Shaping a minibinder against nucleoside diphosphate kinase

We start with a 64-residue, three-helix binder lying against the nucleoside diphosphate kinase of Candidatus Sneabacter namystus, mainly through its third helix.

The target: MQMEQTFSIIKPDGVKRNLIGKILSYFEDNGLKIVAIKICHVSEEQIRKLYIEHTEKAFFPEVLEFMKSAPVCMQILEGENSVLKNRSIMGDTDPKAAPKGTIRGDLASSIEANLVHGAATLADAQREISIFFPEWKNR

The starting binder: MPPRTVAELRAYARRVRRRIRAKPSGSANIEKSIEEILEELEENPNPDRRLISADLDILLQLAS

Computed backbone of the complex, before any changes:
Amino acid sequence: MQMEQTFSIIKPDGVKRNLIGKILSYFEDNGLKIVAIKICHVSEEQIRKLYIEHTEKAFFPEVLEFMKSAPVCMQILEGENSVLKNRSIMGDTDPKAAPKGTIRGDLASSIEANLVHGAATLADAQREISIFFPEWKNR
Amino acid sequence: MPPRTVAELRAYARRVRRRIRAKPSGSANIEKSIEEILEELEENPNPDRRLISADLDILLQLAS
Repeated sequence: MQMEQTFSIIKPDGVKRNLIGKILSYFEDNGLKIVAIKICHVSEEQIRKLYIEHTEKAFFPEVLEFMKSAPVCMQILEGENSVLKNRSIMGDTDPKAAPKGTIRGDLASSIEANLVHGAATLADAQREISIFFPEWKNR
Repeated sequence: MPPRTVAELRAYARRVRRRIRAKPSGSANIEKSIEEILEELEENPNPDRRLISADLDILLQLAS
């Protein structure tokens, strides 16, 4: 049985705060294996593909500015039910709702930064991996 | 995680608006977007809760 894989990004705010190592430890401590990892600047084309449902929103130019503001750290995570498990580890994006023990509940500031992106479904994970890791052979 | 209800989305949208208004260098695009969401939640009896939740998550990030 092939282990499920999901896609994760540590966003520019997490990178600027020097939280890469700390965030990665949440994945490994909760049974997700990091099977690919890189730090890079994302292209405008990649951002448009990632946020395909939002490209026509009035706020989209600000998304582009934010995602280009620093490098991101992106990873493929592998494990049983990795899509749902990663989403659980991330915590709710509203910090008032994010439990302790989650990335957002522990590390997001009281003013908010949601620090991480995780694929919402297995289909999204497959699509997002193809955008950012186009040479990934386990696909 | 269960999806946010319309009531939860309305409360969340008001918190996001408060943060947007607290930033002196706020964007007109961001202010327009949050007002459109609040209007959508008031006017549409069956809003796209998944998309609105995603939009609010993005707006909160941008207002941070």

Every structure and binding effect here is computed, and none has been tested experimentally.

On helix 3, the binder's I58, L59 and L62 gather around target F59, while its D55 pairs with target K57. Helix 2 rests against target A58, F59 and E62. Farther out, binder R4, R15 and R50 form salt bridges with target D92, D94 and E53, respectively. This design is our first lead, and each candidate is made from the current lead and compared with it.

1. Bearing A54L+I58A+S64E, the binder is predicted to bind far less strongly. On helix 3, I58 nestles against target Y51, H54 and F59, whereas alanine reaches only F59. L54 gains contact with target E53, but the terminal E64 loses serine's hydrogen bond to the backbone of target E112. Shrinking the hydrophobic center is a plausible cause, though the substitutions arrive together.

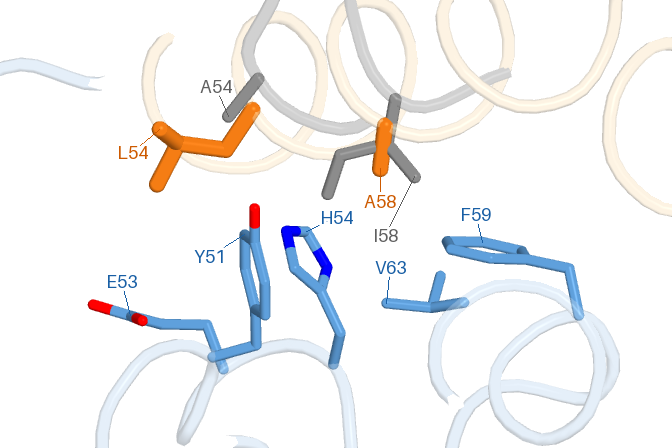
I58A and A54L near target Y51, E53, H54 and F59, with old side chains gray, new ones orange and target residues blue. Dashes in these pictures mark polar contacts in a single prediction; some don't hold up in repeat predictions, and the text doesn't count them.

2. Predicted affinity after M1F+D57P+L62V stands below that of the current lead. Position 1 makes no lasting contact either way. P57 gives up a hydrogen bond to target T93, and proline may strain helix 3. The shorter V62 keeps target E62 and V63 but trades F59 for F66.

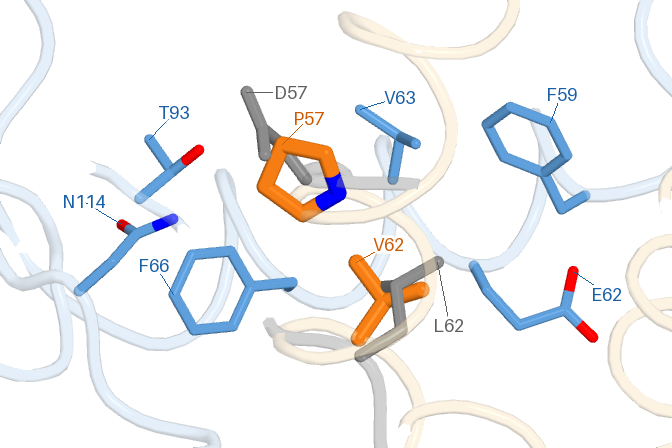
L62V and D57P beside target F59, V63, F66 and T93.

3. For S33D+Q61E+S64Q, the direction of predicted binding is upward. On helix 2, serine only leans on target F59, while D33 also reaches K57 and A58 and hydrogen-bonds to the A58 and F59 backbone. A carboxylate suits such a spot, where a target helix begins and backbone amides tend to be free. E61 exchanges glutamine's hydrogen bond with target D13 for a salt bridge with K11, staying beside N114. Q64 loses serine's backbone bond and rests on target A113. The acids probably explain the gain, and all three substitutions carry forward.

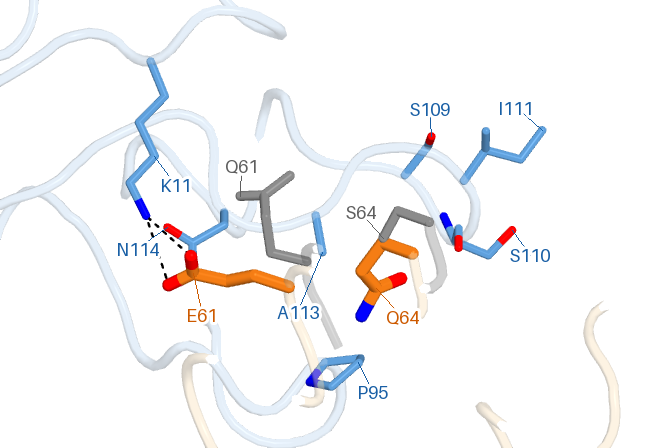
Q61E and S64Q near target K11, A113 and N114.

4. With D55S+E61N+Q64H, the binder is expected to bind much less strongly, and it finds no reliable placement on the target. In the lead, D55 hydrogen-bonds to target H54 and pairs with K57, E61 pairs with K11, and Q64 touches A113. Neutralizing both acids probably costs important anchors, though we have no dependable new contacts to inspect.

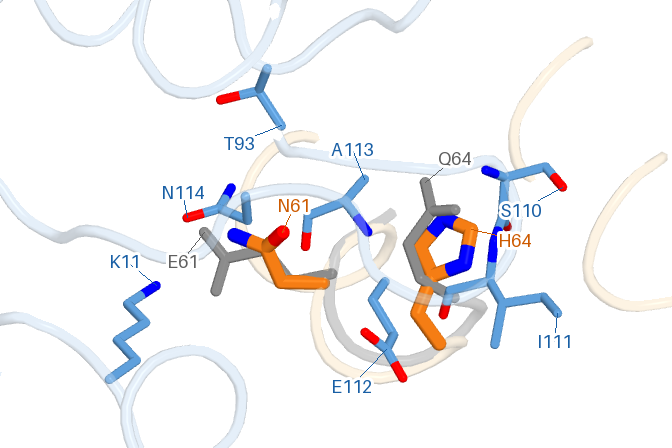
E61N and Q64H, laid onto the earlier design's pose, near target K11, A113 and N114.

5. Modeled affinity after K23N+L51F+E61H falls far below the current lead's, with no trustworthy binding arrangement. K23 sits in a loop without steady target contact, and L51 merely grazes target E53 and H54. Suspicion therefore falls on position 61, where histidine cannot supply a negative charge for target K11.

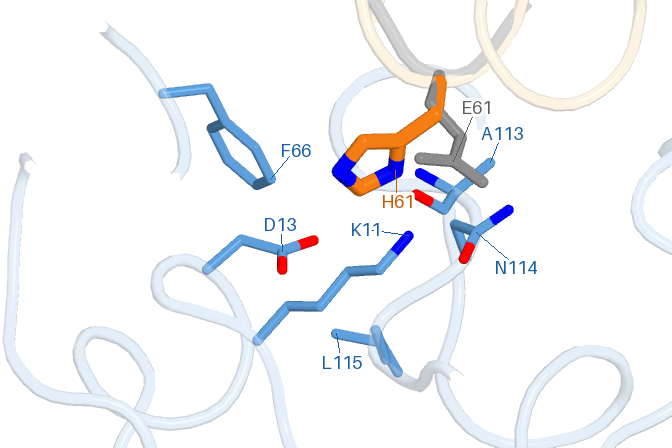
E61H, laid onto the earlier design's pose, near target K11, F66 and N114.

6. Y12L+D33N+D55N sends predicted binding sharply downward, leaving the binder's position uncertain. Y12 on helix 1 rests against target D94 in the lead. The asparagines keep roughly the shape of the aspartates near target K57 and F59, but lack their charge. That suggests shape alone is insufficient, although Y12L may contribute.

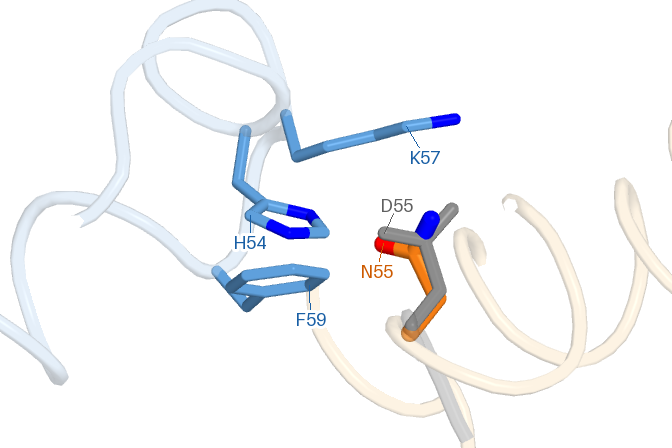
D55N, laid onto the earlier design's pose, beside target H54, K57 and F59.

7. Carrying R19P+A54S+D55L, the binder is predicted to bind far more weakly, and no convincing complex emerges. R19 and A54 have little target contact to lose, but proline may disrupt helix 1. Leucine can reproduce neither D55's hydrogen bond to target H54 nor its salt bridge with K57.

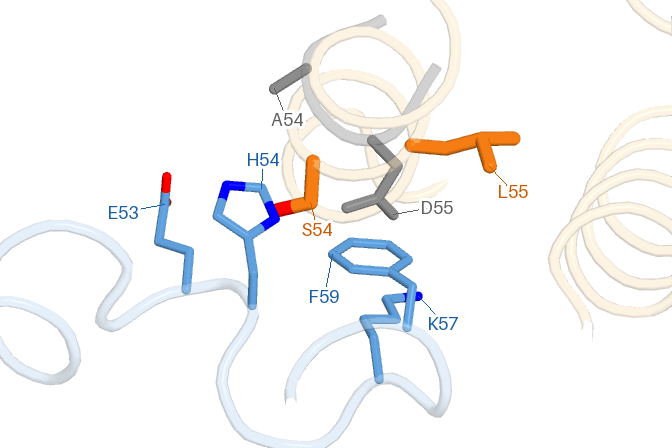
D55L and A54S, laid onto the earlier design's pose, near target E53, H54, K57 and F59.

8. Expected affinity after Y12F+D33S+L60Y stands far below the current lead's. F12 still meets target D94, and Y60 on helix 3 adds target P95 to leucine's contact with T93. S33, however, loses aspartate's backbone hydrogen bonds and only brushes target A58 and F59. This is the clearest loss among the contacts.

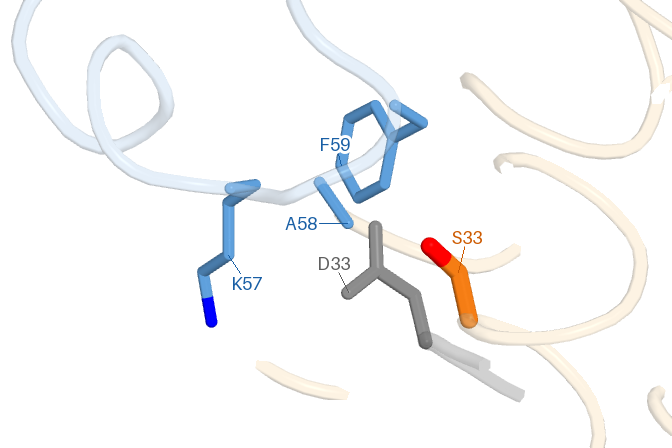
D33S beside target K57, A58 and F59.

9. For D33E+R50Y+Q64I, predicted binding heads steeply downward, with no dependable placement. Glutamate keeps D33's charge but may be too long to fit against the target's A58 and F59 backbone. Tyrosine also removes the charge that pairs R50 with target E53, and isoleucine replaces the polar terminus near target A113. We cannot separate these effects.

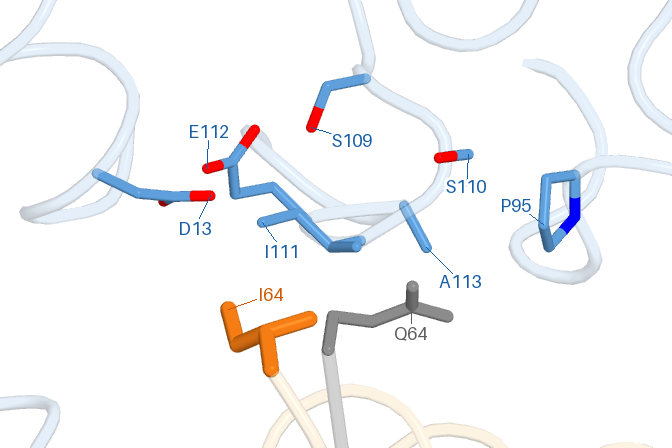
Q64I near target I111, E112 and A113.

10. Bearing M1P+I30L+L60Y, the binder is predicted to bind more strongly. P1 gives up only a glancing touch on target D92. L30 on helix 2 keeps isoleucine's contact with target E62 and adds F59, while Y60 extends from target T93 to P95. Broader packing plausibly outweighs a new close approach between two acids, binder D57 and target D92. L60Y also appears in candidate 8, so its company evidently matters. All three substitutions enter the current lead.

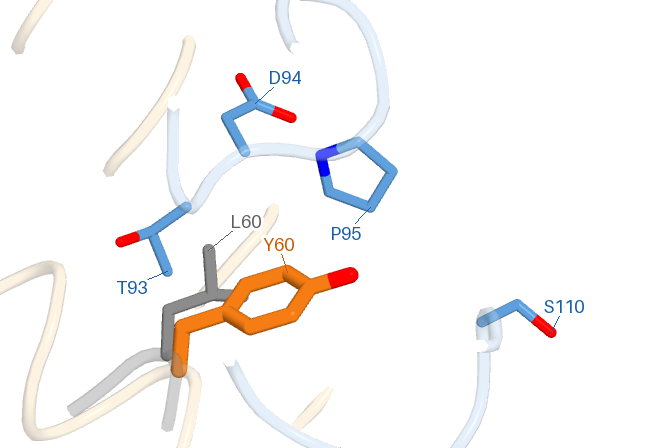
L60Y beside target T93, D94 and P95.

11. Computed affinity after Y12F+D33S+A54S sits below the current lead's. F12 keeps its contact with target D94, and S54 gains a hydrogen bond to target H54. S33 still bonds to the target's F59 backbone but lets go of K57 and A58. The new bond apparently cannot compensate, though the missing hydroxyl of Y12 could also matter.

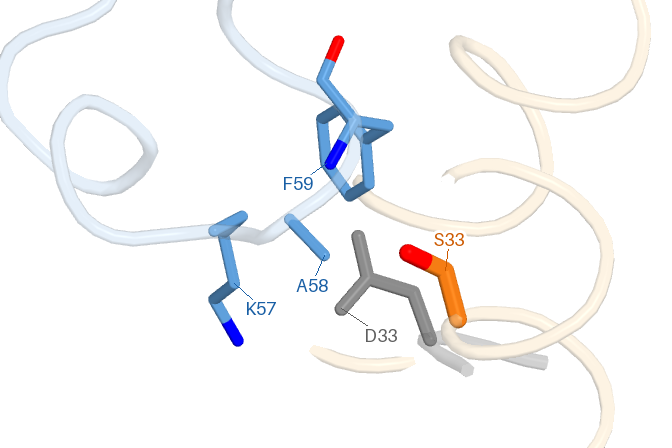
D33S next to target K57, A58 and F59.

12. R15K+D33L+Q64I moves predicted binding far downward, and the model cannot place the binder reliably. Lysine keeps the charge that R15 offers target D94, and I64 replaces a glutamine now resting on target E112. The likeliest problem is L33, whose nonpolar side chain cannot accept hydrogen bonds from the target backbone.

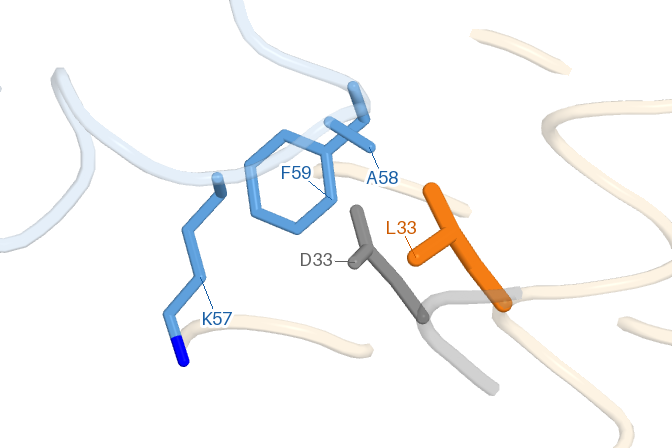
D33L beside target K57, A58 and F59.

13. With L30M+K32E+R50H, the binder is expected to bind less strongly. M30 keeps target E62 but loses F59, and H50 gives up arginine's salt bridge with target E53. Position 32 only skims target A58 with either charge, so the other losses look more relevant.

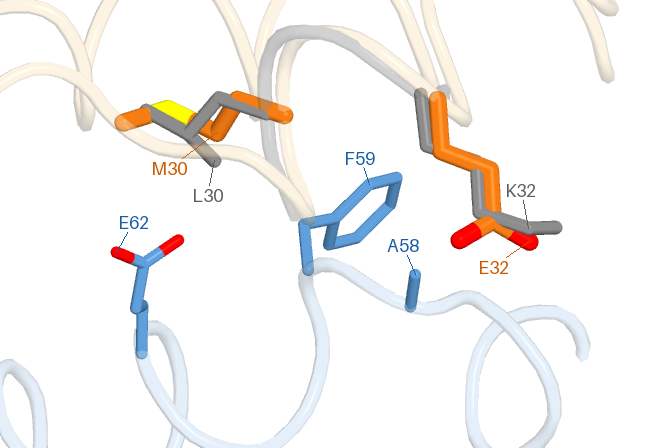
L30M and K32E near target A58, F59 and E62.

14. Predicted affinity after N29S+R50S+I58W lies below the current lead's. Tryptophan keeps isoleucine's partners and extends to target V63, F66 and M67. Meanwhile, S29 swaps a hydrogen bond with the target's A58 backbone for one with E62, and S50 abandons target E53. Either the lost bridge outweighs the extra packing or the large ring fits poorly; the contacts cannot tell us which.

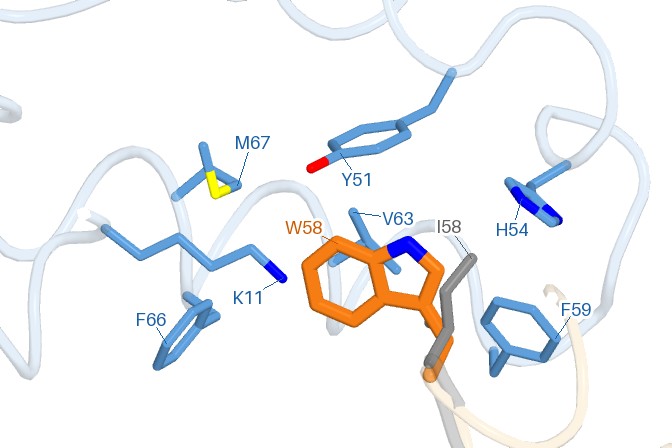
I58W among target Y51, H54, F59, V63, F66 and M67.

15. For R4K+Y60L+E61V, the predicted direction is downward. K4 preserves the salt bridge with target D92. L60 loses target T93 and barely reaches P95, while V61 touches target F66 and N114 but cannot pair with K11. These losses seem to outweigh the easing of repulsion between binder D57 and target D92.

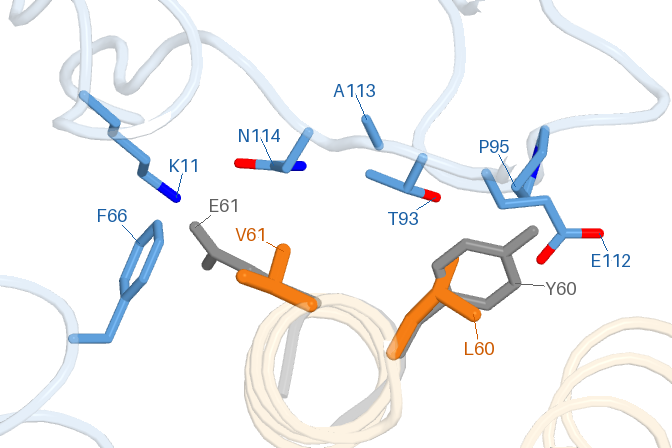
E61V and Y60L near target K11, F66, T93, P95 and N114.

16. Bearing P1M+D33S+Y60L, the binder is predicted to bind less strongly. Position 1 stays clear of the target. S33 holds only target F59, and L60 keeps target T93 but trades P95 for D94. Binder D57 again eases away from target D92, yet the weaker hold at positions 33 and 60 probably counts for more.

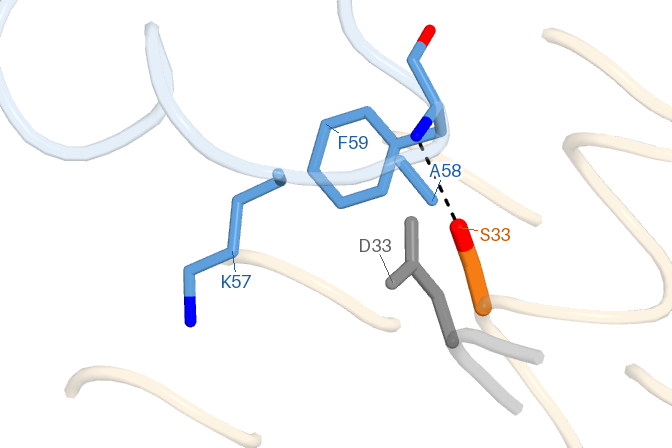
D33S alongside target K57, A58 and F59.

The best design overall is candidate 10, carrying M1P+I30L+S33D+L60Y+Q61E+S64Q. Its interface is modeled with confidence, and it is predicted to bind more strongly than the starting design.

Its sequence: PPPRTVAELRAYARRVRRRIRAKPSGSANLEKDIEEILEELEENPNPDRRLISADLDILYELAQ

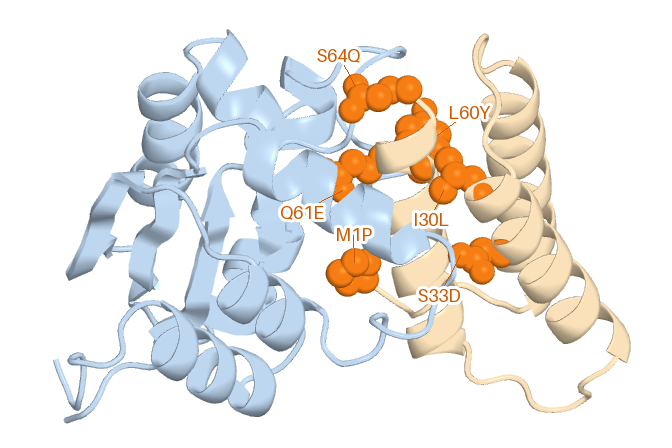
The whole final complex, with the target pale blue, the binder pale orange and side chains that differ from the start as orange spheres.

So what does this target want? Because substitutions come in groups, we infer each position's needs from patterns. The predictions favor a hydrophobic center around target F59, built from binder L30, I58, L59 and L62, with Y60 spreading over target T93 and P95.

Around that center they favor precisely placed acids: a short aspartate at 33 for the target's A58 and F59 backbone, aspartate at 55 for H54 and K57, and glutamate at 61 for K11. Every candidate that replaces one of these is predicted to bind less strongly. At the rim, the favored design keeps arginines at 4, 15 and 50, facing target D92, D94 and E53.

The predictions argue against neutralizing those acids, lengthening position 33, shrinking the central side chains, putting proline inside a helix, or giving up a salt bridge for extra bulk elsewhere.